Biochemist: The target is a bacterial cyclase/dehydrase: MPGATRTIVINAPIEKVFDVITQYERYPEFLPEVKEIRTANRKGDTVDVHYKVDVMKTVRYSIRVVEERPRRMAWTFIEGEVMKDNKGSWLLEAEGEGKTRATYNVEMALGLLVPKAVVNALVDTSLPKMLDAFKKRAEAP

The starting nanobody, numbered sequentially along its chain, is: QLQLVESGGGLVQAGGSMRLSCAASRNVSRFLVGWHRQAPGKQRELVAKILDDKTGYADSVKGRFTISRDNTKNTVYLQMNSLKVEDTAVYYCAAATWPVLLVYWGQGTQVTVSS

Computed backbone of the complex, before any changes:
């Protein structure tokens, strides 16, 4: 299953970074491809997150999230268009005063063969762009 | 859907230059667009990519090929200079989305570099 892991340093306290990562319904404010997020079925640290993503057309998918505040958020796939599986995590480590080391991991299973070169190109370009959006959001006042 | 149409291929002598165009049926400014090539008996390989202002190239073409785009024309270009016989291939334009991966391919255009 294609996947990627990247680590970045965010100049914000771990609790603020975790807040940004878990305020799912605010993702459209800083992630351009995310049109809408709805949350449902919250039970303590578990919540279902329903995405509408506007890439070529509106594509819908849903994940189940387990939140381990403030250090870990992880998800597994419920259902969706286009993809067969989508799982991953954020791991956060406080790194001195006011800084967070954030490791993002994602693995996706697609319904069609996708050339490795296309996946590698996306991991090298689109994923860092998304992570920078989270970083900028968390560093904003 | 999204349609991609490559043009500009043909026959060129080694050392020559050629410019390929990838015309998209709609705006692709938010897509990762790439040029791939496939020589006979070889696997298809990425040669150049562009997203926003960030570009990337395969080592085999760095310094010789330049990818660019004109968003007003929904067109991505591949300028190929100092062509070598080993650049002979069918060149394909691809556009991909993220985080939900949709991939669209053009039909390909033949580039033949003669010695």
């Amino acid at each position: 299953m294609p996947g990627a892991t990247r680590t970045i340093v965010i100049n914000a306290p771990i609790e603020k970074v975790f807040d940004v990562i878990t305020q799912y319904e605010r993702y459209p404010e800083f992630l351009p491809e995310v049109k809408e997020i709805r949350t449902a079925n919250r039970k303590g640290d578990t919540v279902d997150v329903h995405y509408k993503v506007d890439v070529m057309k509106t594509v819908r998918y849903s994940i189940r999230v387990v939140e381990e505040r403030p250090r870990r958020m992880a998800w597994t796939f419920i259902e969706g268009e286009v993809m067969k599986d989508n799982k991953g995590s954020w791991l956060l480590e406080a790194e001195g005063e006011g800084k967070t080391r954030a490791t993002y991991n994602v693995e996706m299973a697609l319904g069609l063969l996708v050339p490795k070169a296309v996946v590698n190109a996306l991991v090298d370009t689109s994923l860092p762009k998304m992570l920078d959006a989270f970083k900028k959001r968390a560093e904003a006042p | 859907q999204l349609q991609l149409v490559e043009s500009g291929g043909g026959l060129v002598q080694a050392g020559g230059s050629m410019r390929l165009s990838c015309a998209a049926s709609r705006n692709v400014s938010r897509f990762l667009v790439g040029w791939h090539r496939q020589a006979p008996g070889k696997q298809r390989e990425l040669v150049a990519k562009i997203l926003d202002d960030k570009t990337g190239y395969a080592d085999s073409v760095k310094g010789r090929f330049t990818i660019s785009r004109d968003n007003t024309k929904n067109t991505v270009y591949l300028q190929m200079n100092s062509l070598k016989v080993e650049d002979t291939a069918v060149y394909y334009c691809a556009a991909a989305t993220w985080p939900v991966l949709l991939v669209y391919w053009g039909q390909g255009t033949q580039v033949t570099v003669s010695s």

Structural biologist: Every structure we discuss, and every gain, loss or neutral effect, is computed rather than measured.

Biochemist: The first round is L to N at binder position 51, in CDR2. Is this variant predicted to bind less well than the start?

Structural biologist: Yes, weaker binding is predicted. The leucine rests against the target's T125, S126 and K129. Asparagine may cover their nonpolar parts less well, but the variant has no reliably modelled pose to confirm that. The start remains our baseline.

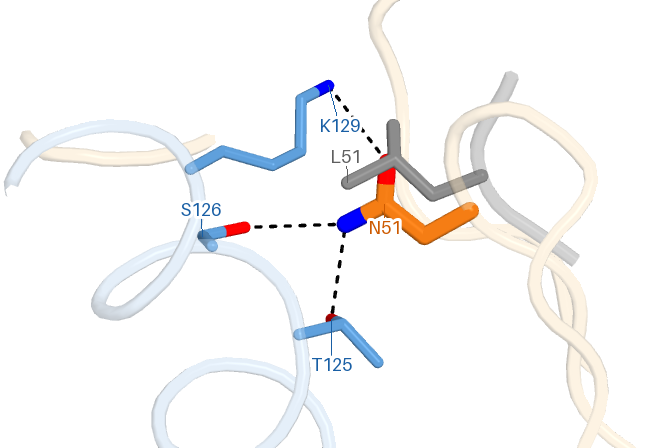
L to N at binder position 51, with the old side chain gray, the new one orange, and target T125, S126 and K129 blue. Each close-up shows one of several predicted models, with close polar atoms joined by dashes; the text counts only contacts that most of the models share.

Biochemist: What is the net effect of L to G at position 101, in CDR3?

Structural biologist: A predicted gain in binding. Leucine touches target L110, V114 and L122, whereas glycine only grazes the first two. Binder V100 loses target V82, but binder W98 gains V106 and V123, and binder F31 gains V55. Perhaps glycine lets this version of the loop settle its tryptophan more deeply. The substitution carries forward.

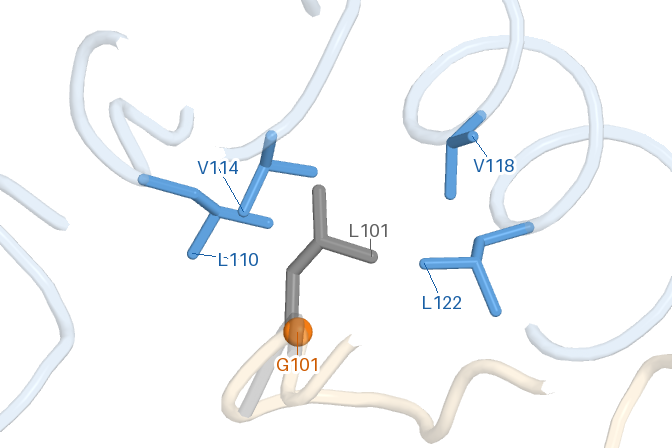
L to G at binder position 101, with target L110, V114, V118 and L122.

Biochemist: Is F to L at position 31, in CDR1, an upgrade?

Structural biologist: Yes, a predicted upgrade, and it joins the baseline. Both side chains lie against target V55 and M56. Nearby, binder R26 trades packing against M56 for a hydrogen bond to its backbone. The smaller leucine may fit this hydrophobic patch more comfortably than a rigid ring.

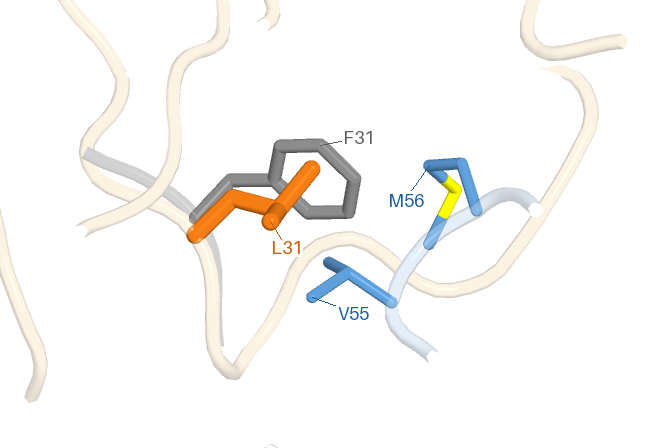
F to L at binder position 31, with target V55 and M56.

Biochemist: Take P to I at position 99 together with G to L at position 101. Is that variant expected to bind less well than the baseline?

Structural biologist: No, better binding is expected, and both enter the baseline. Proline contacts target Y61 and M108, while isoleucine meets E33 and V53. Where glycine only brushes the target, the restored leucine engages P2, M108 and L110, a different set from its original partners.

Elsewhere, binder L2 gains a backbone hydrogen bond with target M56, binder R26 a salt bridge with D54, and binder T97 a hydrogen bond to E33. Some contacts go, including binder R30's hydrogen bond to target P32. Replacing proline may reshape the loop so that leucine now fits, but neither substitution can take the credit alone.

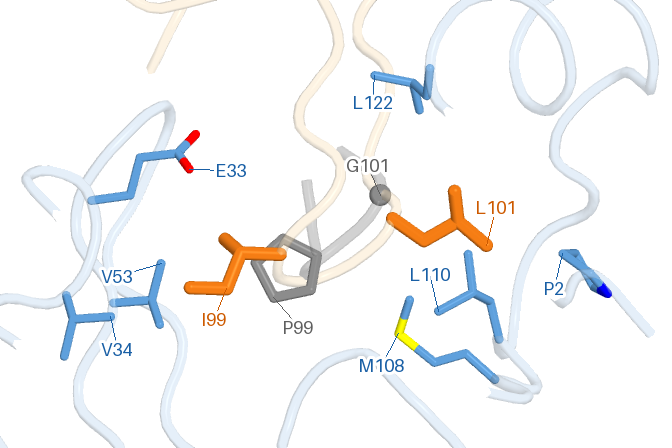
P to I at binder position 99 and G to L at 101, with target residues including P2, E33, V53, M108 and L110.

Biochemist: What is the net effect of L to I at position 101?

Structural biologist: Essentially none is predicted, so leucine stays. Isoleucine keeps target M108 and L110 and exchanges P2 for V114, while binder W98 loses M108. This hydrophobic patch seems to accept either branching pattern.

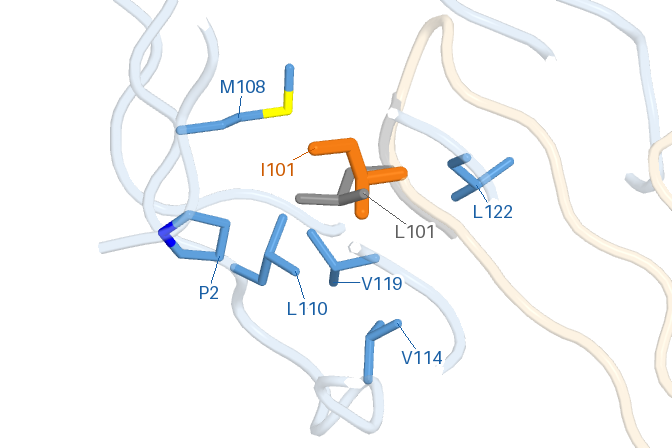
L to I at binder position 101, with target residues including P2, M108, L110 and V114.

Biochemist: Is V to K at position 103, in CDR3, an upgrade?

Structural biologist: No, it is a large predicted downgrade. Valine sits against target V114 and V118, and the lysine variant cannot be placed with confidence. A likely difficulty is the cost of pulling a charged group out of water into nonpolar surroundings. Valine stays.

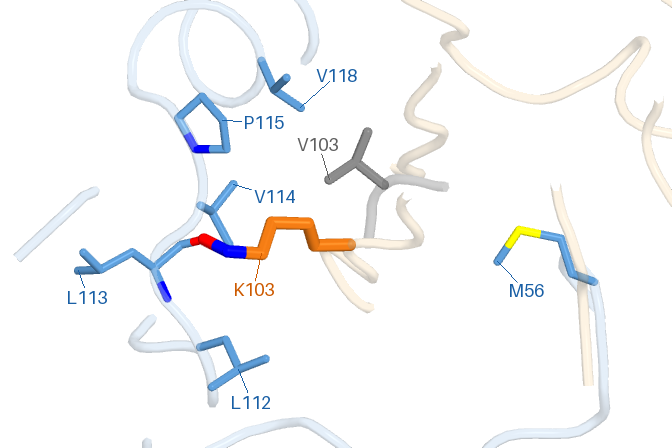
V to K at binder position 103, with target residues including V114, P115 and V118.

Biochemist: Would T to S at position 97, also in CDR3, be expected to weaken binding?

Structural biologist: No, comparable binding is predicted. Serine keeps the hydrogen bond to target E33 and the contact with V55, losing only M56. Both residues offer a hydroxyl, and threonine's extra methyl appears to matter little. The baseline is unchanged.

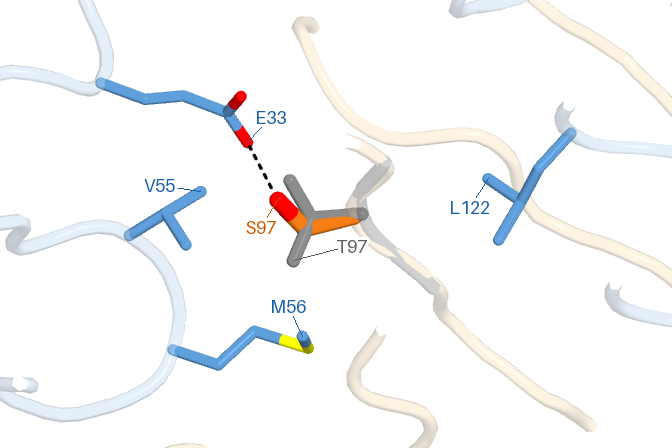
T to S at binder position 97, with target E33, V55, M56 and L122.

Biochemist: What is the net result of T to Y at position 97 plus Y to V at position 104?

Structural biologist: A loss in predicted binding, so neither is kept. The new tyrosine still hydrogen-bonds to target E33 and touches V55, but leans on E33 in place of M56. At position 104, both residues contact M56. Binder I99 loses E33, binder W98 gains a backbone hydrogen bond to target S126, and binder R30 forms a salt bridge with E33 while nearing the target's positive K129. Crowding or repulsion might outweigh the new bonds, though the two substitutions cannot be separated here.

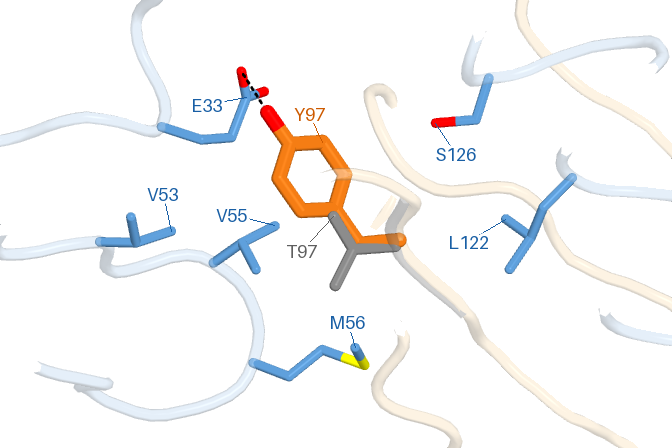
T to Y at binder position 97, with target residues including E33, V55, M56 and S126.

Biochemist: Is K to F at position 49, in CDR2, an upgrade?

Structural biologist: No, the prediction is a steep downgrade, and lysine stays. Lysine lies against target T125, whereas phenylalanine meets A121. Binder L46 and K54 pick up target A117 and T125, respectively. However, binder L51 loses K129, binder V103 loses V118, and binder T97 loses its hydrogen bond to E33. Such scattered changes suggest that the ring shifts how the whole nanobody sits.

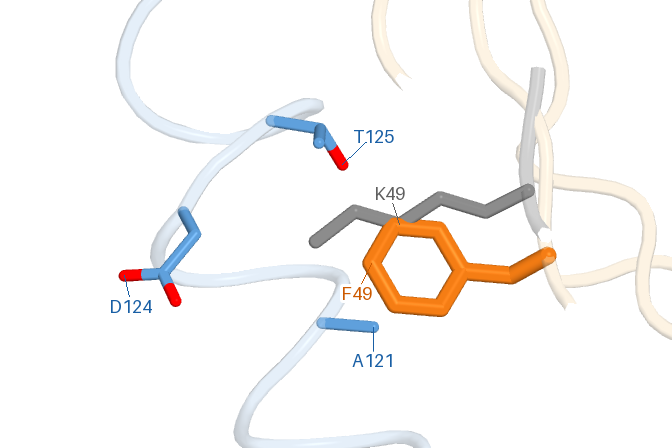
K to F at binder position 49, with target A121, D124 and T125.

Biochemist: Is the variant with A to G at position 96, in CDR3, expected to bind less well?

Structural biologist: Yes, much weaker binding is predicted. Alanine's methyl rests on target L122, while glycine only skims L122 and M56. Some contacts appear, such as binder I99 with target M130, but binder T97 loses M56 and binder V103 loses V114. The methyl may both fill a small space and steady the loop. Alanine is retained.

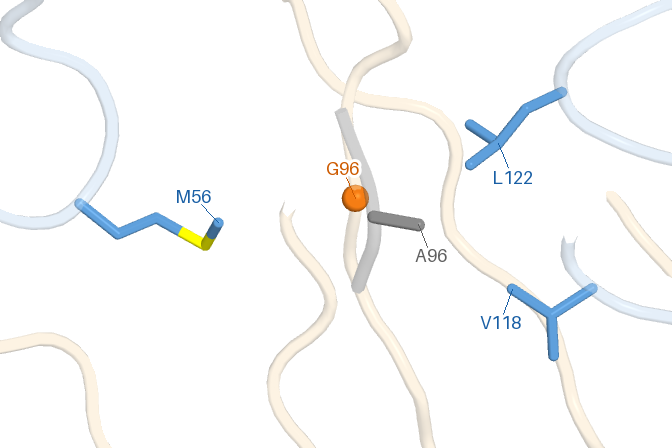
A to G at binder position 96, with target M56, V118 and L122.

Biochemist: What is the net effect of R to T at position 30, in CDR1, with L to G at position 102, in CDR3?

Structural biologist: A computed loss in binding, so the baseline holds. Threonine touches target P32 as arginine does. Leucine reaches target M56, K57 and V82, but glycine hardly reaches even M56, and binder W98 loses target S126. The missing leucine is a plausible cause, though this round does not isolate it.

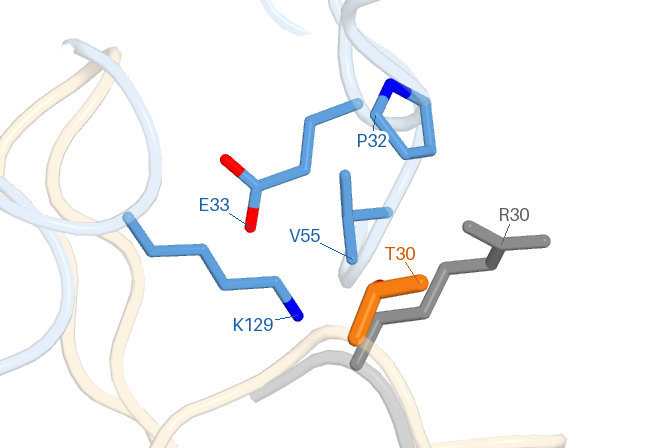
R to T at binder position 30, with target P32, E33, V55 and K129.

Biochemist: Is Y to I at position 104, at the end of CDR3, an upgrade?

Structural biologist: No, it is predicted to be a sideways move. Either side chain contacts target M56, which suggests that an aromatic ring is unnecessary there. Tyrosine remains.

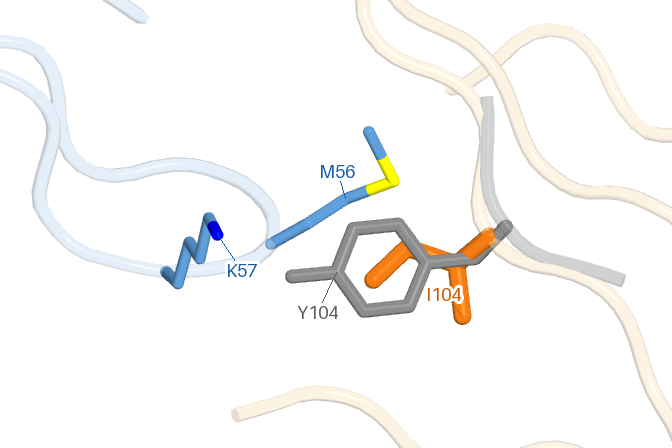
Y to I at binder position 104, with target M56 and K57.

Biochemist: Would the variant with A to L at position 96 be expected to bind less well?

Structural biologist: Yes, far weaker binding is predicted, and alanine stays. No trustworthy pose emerges to show what becomes of its contact with target L122. Since glycine also fares badly, I infer a space that suits a methyl group and little more.

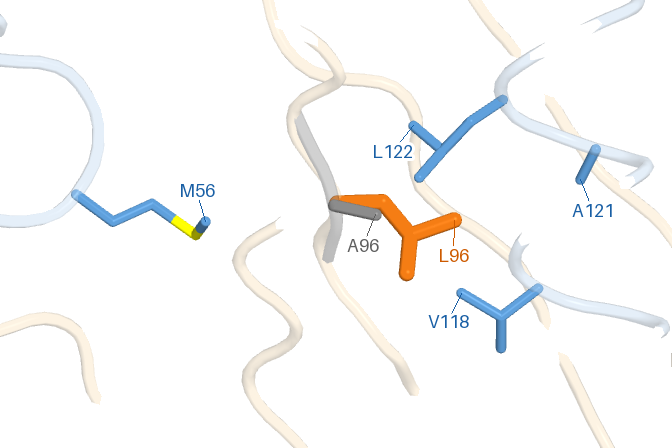
A to L at binder position 96, with target M56, V118, A121 and L122.

Biochemist: What is the net effect of L to T at position 51 with I to K at position 99?

Structural biologist: A large predicted loss, and neither carries forward. In the baseline, the leucine meets target T125 and K129, and the isoleucine meets E33 and V53. Lysine could in principle pair with E33, but it would bring charge near V53, while threonine offers less nonpolar surface than leucine. The variant's placement is too uncertain to check either idea, and either substitution could be responsible.

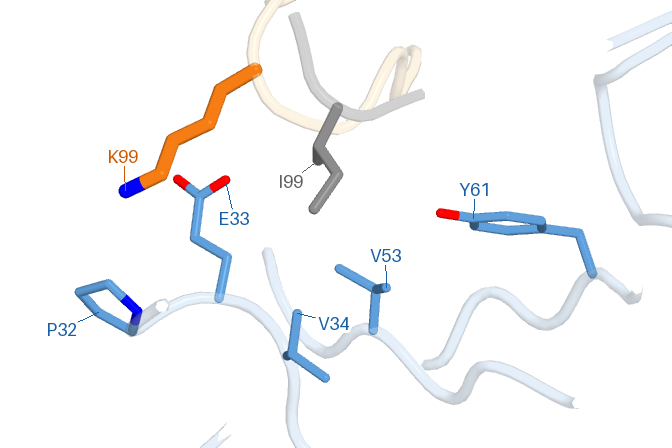
I to K at binder position 99, with target P32, E33, V34, V53 and Y61.

Biochemist: Is L to M at position 101 an upgrade?

Structural biologist: No, predicted binding is about level, so leucine is kept. Methionine preserves the contacts with target M108 and L110 and reaches V119 instead of P2. As with isoleucine, a hydrophobic chain of similar size seems to serve.

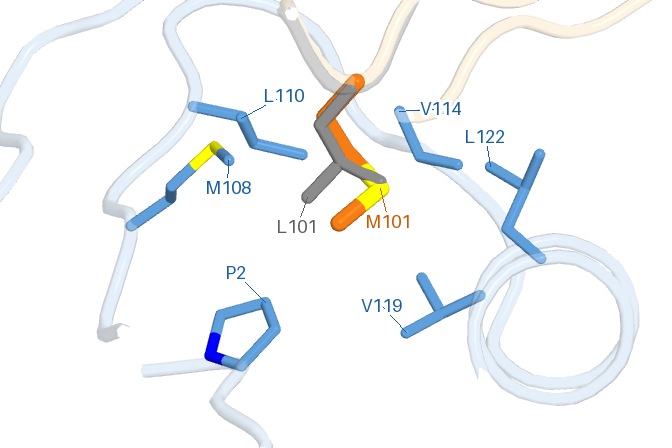
L to M at binder position 101, with target residues including P2, M108, L110 and V119.

Biochemist: Which design ranks best overall?

Structural biologist: The one with F to L at position 31 and P to I at position 99, with position 101 back at leucine. It is predicted to bind far better than the start, and its interface is modelled confidently.

Its sequence is: QLQLVESGGGLVQAGGSMRLSCAASRNVSRLLVGWHRQAPGKQRELVAKILDDKTGYADSVKGRFTISRDNTKNTVYLQMNSLKVEDTAVYYCAAATWIVLLVYWGQGTQVTVSS

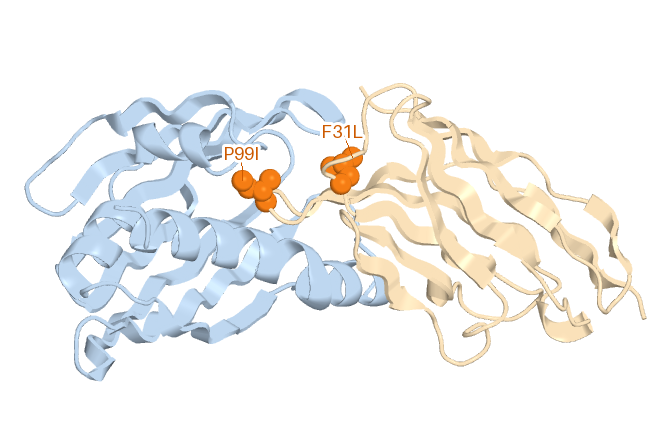
The whole final complex, with the target pale blue, the binder pale orange and the side chains that differ from the start as orange spheres.

Biochemist: What does this target want from a binder?

Structural biologist: The predictions favor a largely hydrophobic CDR3. Binder W98 lies among target V106, M108, L122, V123 and L127, and binder V100 meets V53, V59, Y61 and M83, although neither position is varied. Around them, the favored binder residues are alanine at 96, isoleucine at 99, valine at 103 and probably leucine at 102. In that loop, leucine, isoleucine or methionine serves at 101, tyrosine or isoleucine at 104, and a small hydroxyl residue at 97 reaches target E33.

Outside CDR3, they favor leucine at 31 against target V55 and M56, with lysine at 49 and leucine at 51 along the helix bearing T125. Binder R26 and D52 add modelled salt bridges to target D54 and K129. The predictions argue against glycine or leucine at 96, lysine at 103, phenylalanine at 49 and asparagine at 51. Tyrosine at 97, lysine at 99 and glycine at 102 also look unfavorable, but that evidence comes only from paired substitutions.